The binder covered a surface formed by a strand and an adjoining helical face on the target, a cation efflux protein cytoplasmic domain-containing protein from Micrococcaceae.

Target sequence: METETIARAAQQAAQHSSEISDAEIRISGSAQHPVLYARYTLRVEARALDGMNLIRETLIPDLEQALGAQFVEKHISIDFLPKKAEPSNKITLSV

Starting binder, a 65-residue minibinder: SLVTVTFLNKGAYKDEPHREVLEAFKQMAAEAKARAEREDIAYTIVIEPRGNRLTMSYKQVPLNQ

The binder's third strand paired with the target's backbone from V72 to F80, while its first helix lay across target A48, M52, R56, I78 and F80. All structures here were computed, and every verdict on binding came from calculation rather than experiment.

## Trial 1: P17G, F25M, Q27H

In the binder's helix, P17 rested on target F80, F25 lay against M52 and I78, and Q27 grazed R56. With all three mutated, the design ranked lower. G17 and M25 made only glancing contacts and H27 no lasting one, suggesting a cost from lost nonpolar packing.

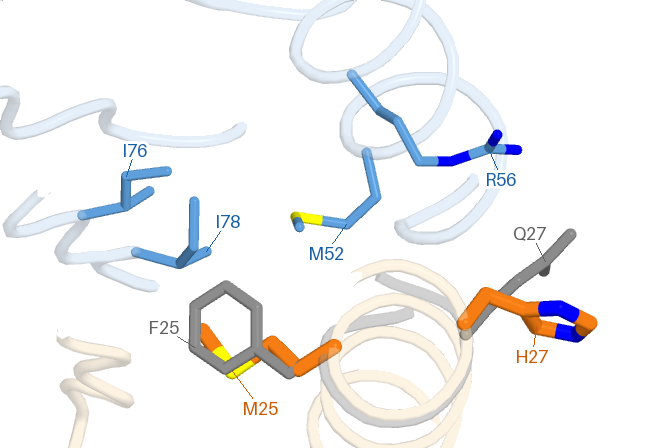
F25M and Q27H near target M52, R56, I76 and I78, with old side chains gray, new ones orange and target residues blue. Throughout, dashed lines are the polar contacts of just the one model drawn; the description keeps to bonds found in a majority of the models.

## Trial 2: H18D, S57H

Helix residue H18 touched target F80, and strand residue S57 hydrogen-bonded to target H75. The calculation strongly disfavored the paired mutations. No reliable binding arrangement emerged, leaving it unclear whether the charge at 18 or the bulk at 57 was responsible.

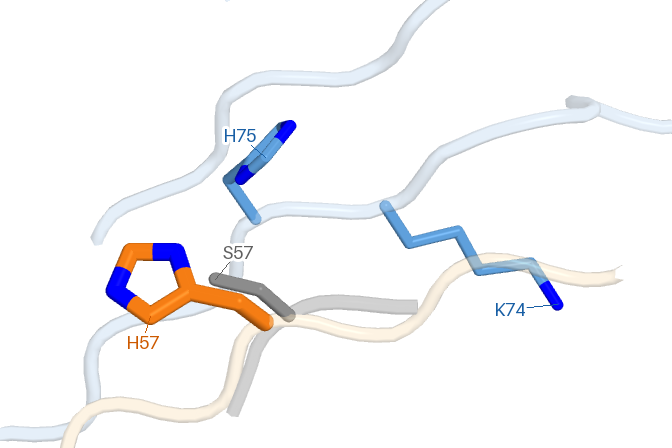
S57H beside target K74 and H75.

## Trial 3: P17L, H18E

Both mutations replaced helix residues that leaned on target F80. Predicted affinity was essentially unchanged. L17 and E18 each kept that contact, so the ring apparently accepted varied neighbors, including an acidic one.

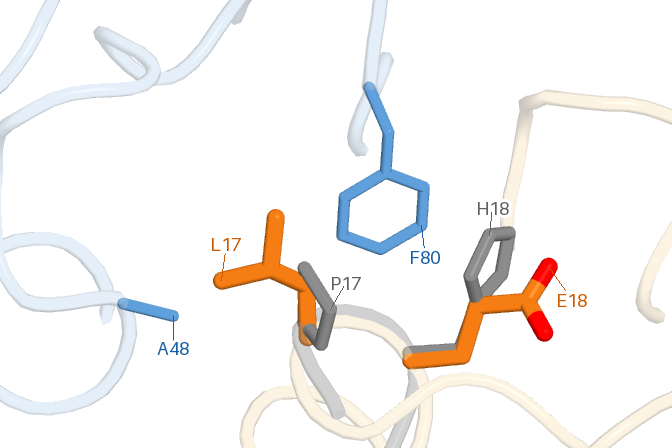
P17L and H18E near target A48 and F80.

## Trial 4: M56E

Binder M56, midway along the pairing strand, formed a backbone hydrogen bond with target I76. With glutamate there, the design ranked far lower. The complex could not be modelled with confidence, plausibly because a charge was poorly accommodated in a position suited to a nonpolar side chain.

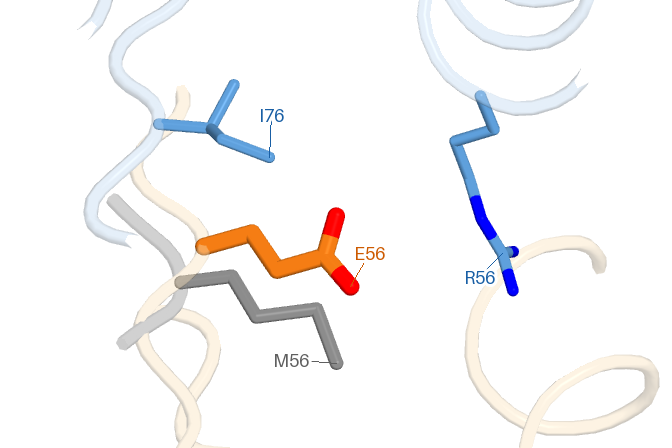
M56E with target R56 and I76.

## Trial 5: Y58Q

Binder Y58 paired with the backbone of target K74 and also lay against that residue. Glutamine made the modelled interaction stronger, and this design became the running best. The backbone bond survived without the packing, and binder F25 now reached target I76. Removing the ring may have let the helix settle closer.

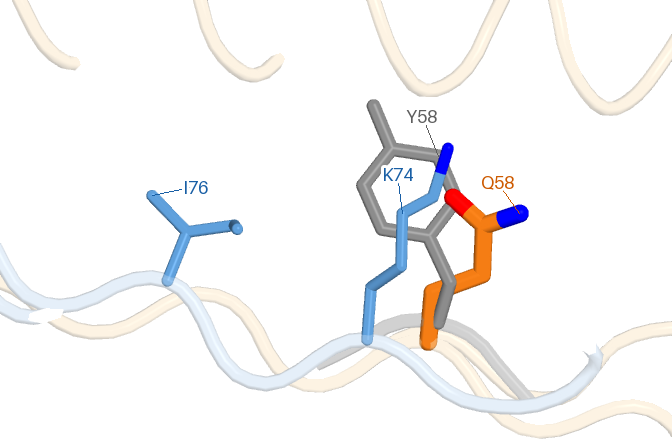
Y58Q near target K74 and I76.

## Trial 6: F25L, K59V

Binder F25 spanned target M52, I76 and I78, while strand residue K59 touched target E73. Predicted affinity fell sharply with these mutations. L25 reached only M52, V59 still touched E73, and binder T55 lost its hydrogen bond to target S77. Poorer coverage of the isoleucines and the removal of a positive charge beside E73 could both have contributed.

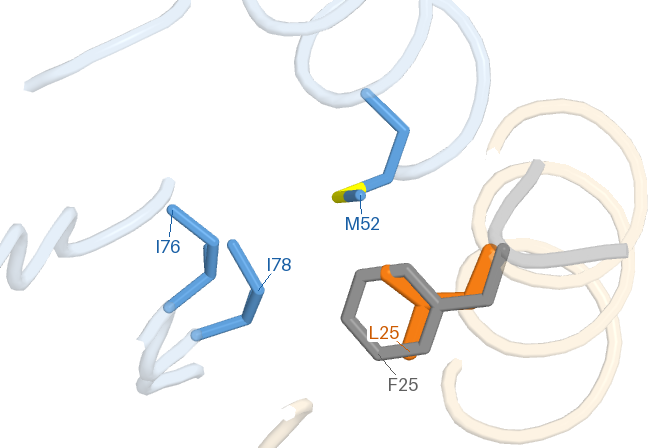
F25L facing target M52, I76 and I78.

## Trial 7: P17A, P49L

Binder P17 sat on target F80, whereas P49, in the second strand, had no persistent target contact. The calculation favored replacing them, and both mutations were carried forward. A17 still met F80, L49 stayed off the interface, and binder N52 lost its backbone bond to F80. These contacts did not explain the gain, although removing prolines can ease strain in helices and strands.

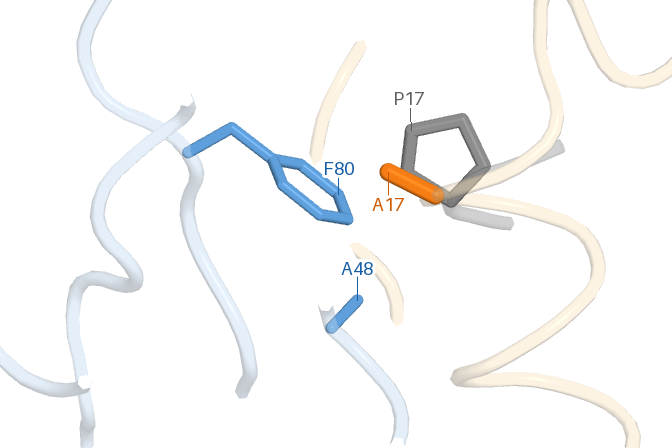
P17A near target A48 and F80.

## Trial 8: Q60E

At the end of the binder's pairing strand, Q60 made a backbone hydrogen bond with target V72. The modelled interaction became weaker with glutamate. E60 kept the bond and also rested against V72, so the contacts offered no explanation; the added charge was a possible cause.

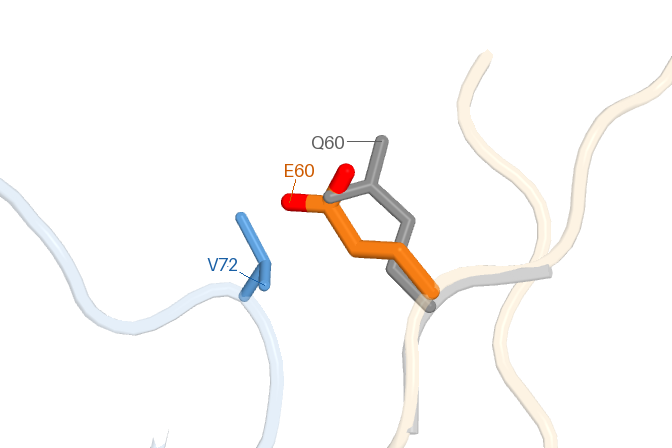
Q60E beside target V72.

## Trial 9: H18V, E20L

Binder H18 touched target F80, and E20 nestled against target A48 and L49, hydrogen-bonding to their backbones. This variant ranked lower. V18 still met F80, but L20 retained only packing on A48, and the binder shifted, bringing its D15 near the like-charged target E45. Leucine could not replace glutamate's hydrogen bonds, a likely part of the cost.

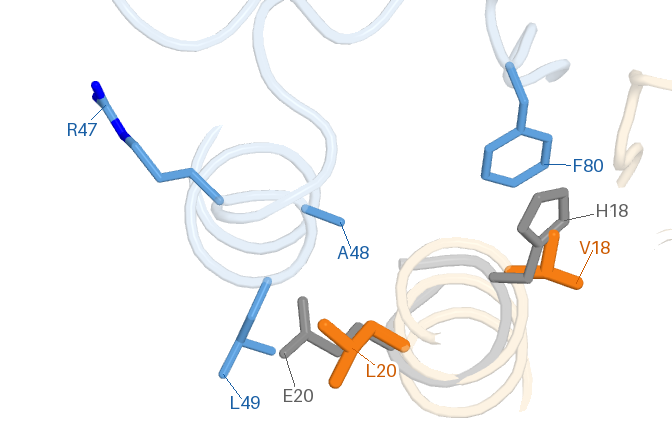
E20L and H18V near target R47, A48, L49 and F80.

## Trial 10: S57T

Binder S57 formed a hydrogen bond with target H75. Threonine left the ranking about level, and the running best stood. T57 packed against H75 instead, apparently an even trade.

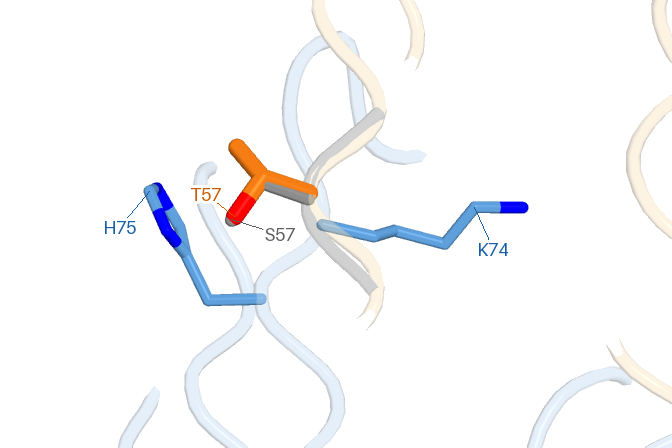
S57T beside target K74 and H75.

## Trial 11: E31D, L54H, S57T

Helix residue E31 formed a salt bridge with target R56. In the binder's strand, L54 paired with target I78 and touched F80, while S57 bonded to H75. Predicted affinity was higher, and all three mutations entered the running best.

D31 and H54 preserved their predecessors' contacts, T57 lay against H75, and binder N52 regained its backbone bond to F80. Binder F25, however, left I76, and T55 exchanged its hydrogen bond to target S77 for packing. Since S57T alone had been neutral, the gain probably involved one or both of the other mutations.

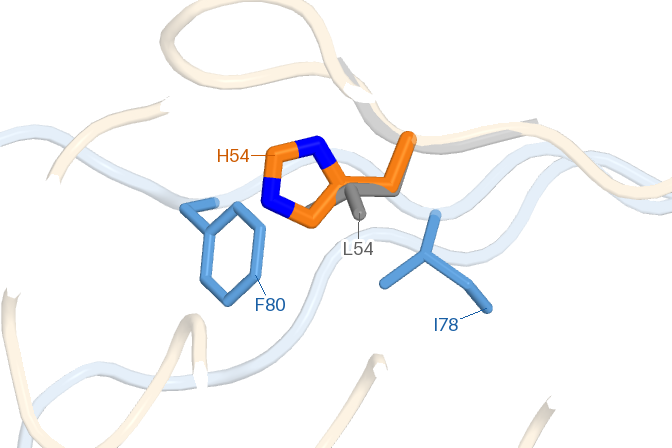
L54H next to target I78 and F80.

## Trial 12: V21R

Binder V21 sat among target M52, I78 and F80. Arginine was heavily disfavored by the calculation. R21 touched only F80, and the binder moved, pulling its A17 off that ring. A long, charged side chain evidently fitted this hydrophobic patch poorly, and a new salt bridge from binder R35 to target E64 did not compensate.

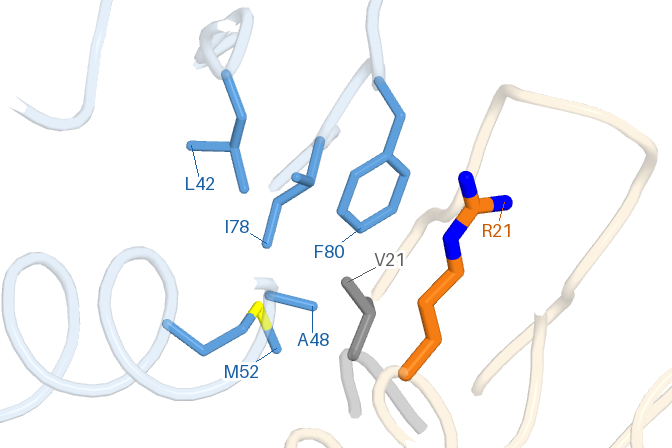
V21R among target L42, A48, M52, I78 and F80.

## Trial 13: Q60W

Binder Q60 both paired with and rested on target V72. With tryptophan, the modelled interaction was much weaker. W60 kept those contacts and added one with target K74, so the loss had no evident cause at the interface.

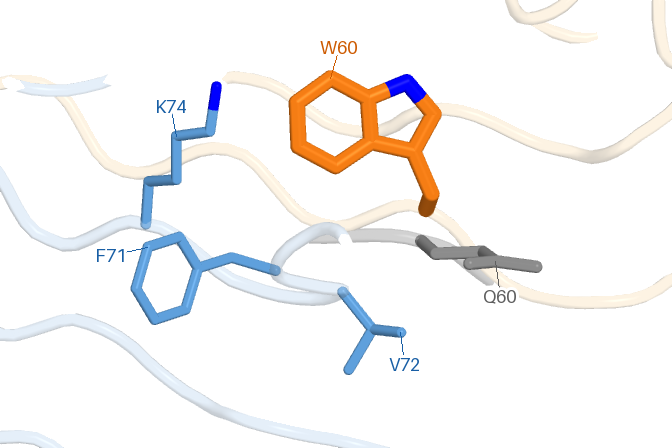
Q60W near target F71, V72 and K74.

## Trial 14: A24Y, R35S

Along the binder's helix, A24 touched target M52, and R35 lay against target Q70 and hydrogen-bonded to it. The double mutant ranked far below the running best. Y24 bonded to the M52 backbone and packed against M52 and R56, but binder M28 lost R56, and S35 had no stable partner. Crowding by tyrosine, loss of the arginine's reach, or both may have been responsible.

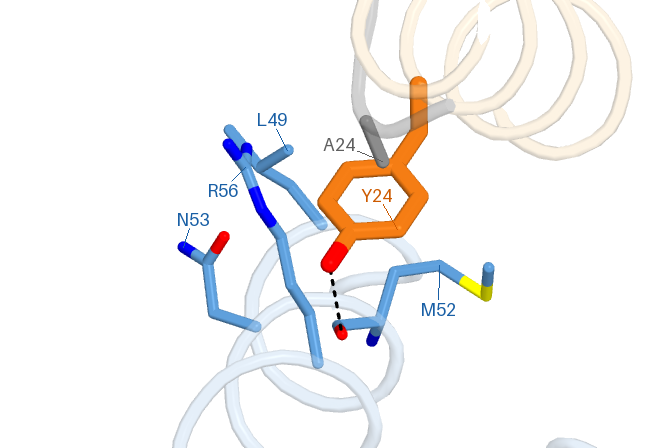
A24Y against target L49, M52, N53 and R56.

## Trial 15: E20N, F25Y

Binder E20 bonded to the backbone of target A48 and L49, and F25 covered target M52 and I78. Predicted affinity was much lower after these mutations. N20 merely touched L49, Y25 and binder V21 both lost I78, and binder N52 came away from F80. Asparagine was perhaps too short, and tyrosine's hydroxyl too polar for the patch, but their effects were not separated.

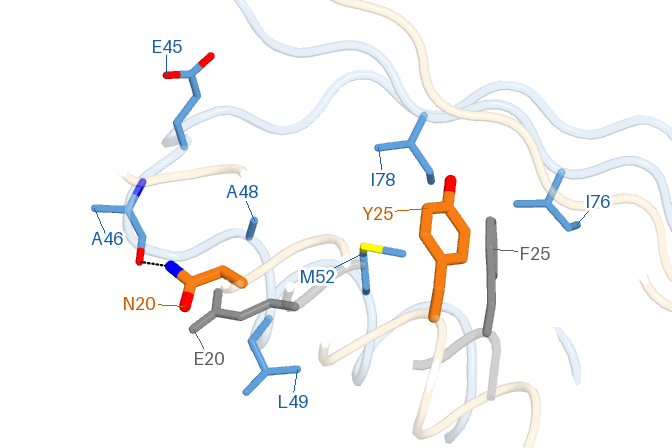
E20N and F25Y near target A48, L49, M52 and I78.

## Trial 16: D15M, A17F, Q27E

Binder loop residue D15 only brushed target K83, while A17 rested on F80 and Q27 on R56. The calculation disfavored this combination by a wide margin. The binder adopted a different pose, with M15 at target V72 and K74, F17 against M52, R56, I60 and I76, and E27 without a regular contact. The new hydrophobic side chains may have drawn it into a poorer arrangement.

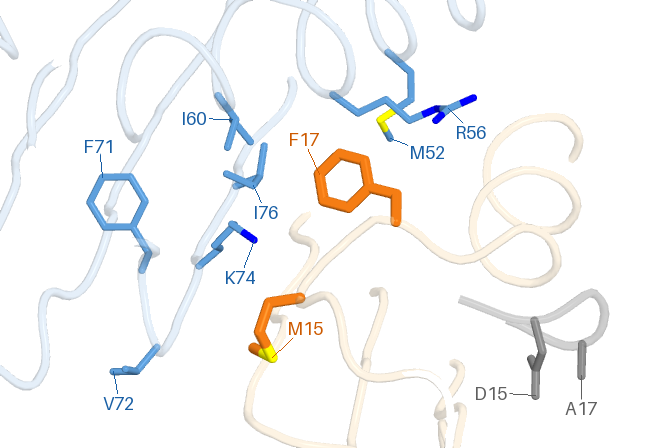
A17F and D15M near target M52, R56, I60, V72, K74 and I76, with the old binder laid onto the new pose.

## What the predictions favored

The best design overall came from trial 11 and carried P17A, E31D, P49L, L54H, S57T and Y58Q. It ranked far higher than the start, with a confidently predicted interface.

Final binder: SLVTVTFLNKGAYKDEAHREVLEAFKQMAADAKARAEREDIAYTIVIELRGNRHTMTQKQVPLNQ

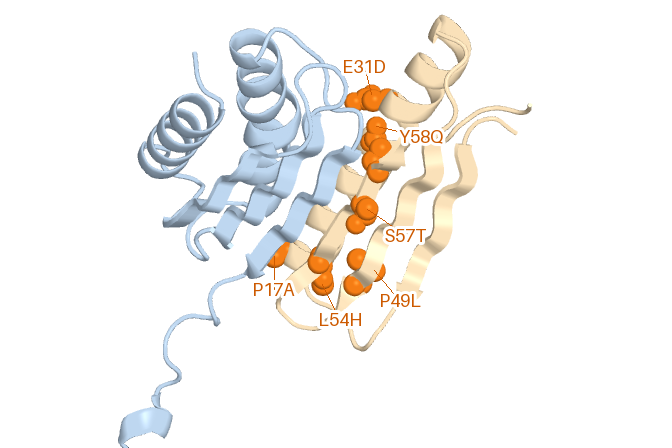
The final complex, with the target pale blue, the binder pale orange and side chains differing from the start as orange spheres.

The predictions favored a strand paired with target V72, K74, I76, I78 and F80, beside a helix covering the hydrophobic patch at M52, I78 and F80. On the binder's strand, they preferred methionine to glutamate at 56, glutamine to tyrosine at 58, and glutamine to glutamate or tryptophan at 60; serine or threonine served at 57.

On the helix, the favored design had small nonpolar residues at 17, 21 and 24, and phenylalanine at 25. Polar anchors surrounded them: glutamate at 20 for the backbone of target A48 and L49, an acid at 31 for R56, and arginine at 35 for Q70. The clearest things to avoid were arginine at binder 21 and glutamate at 56. Every variant replacing binder E20 or F25 also ranked lower, though always with other mutations present.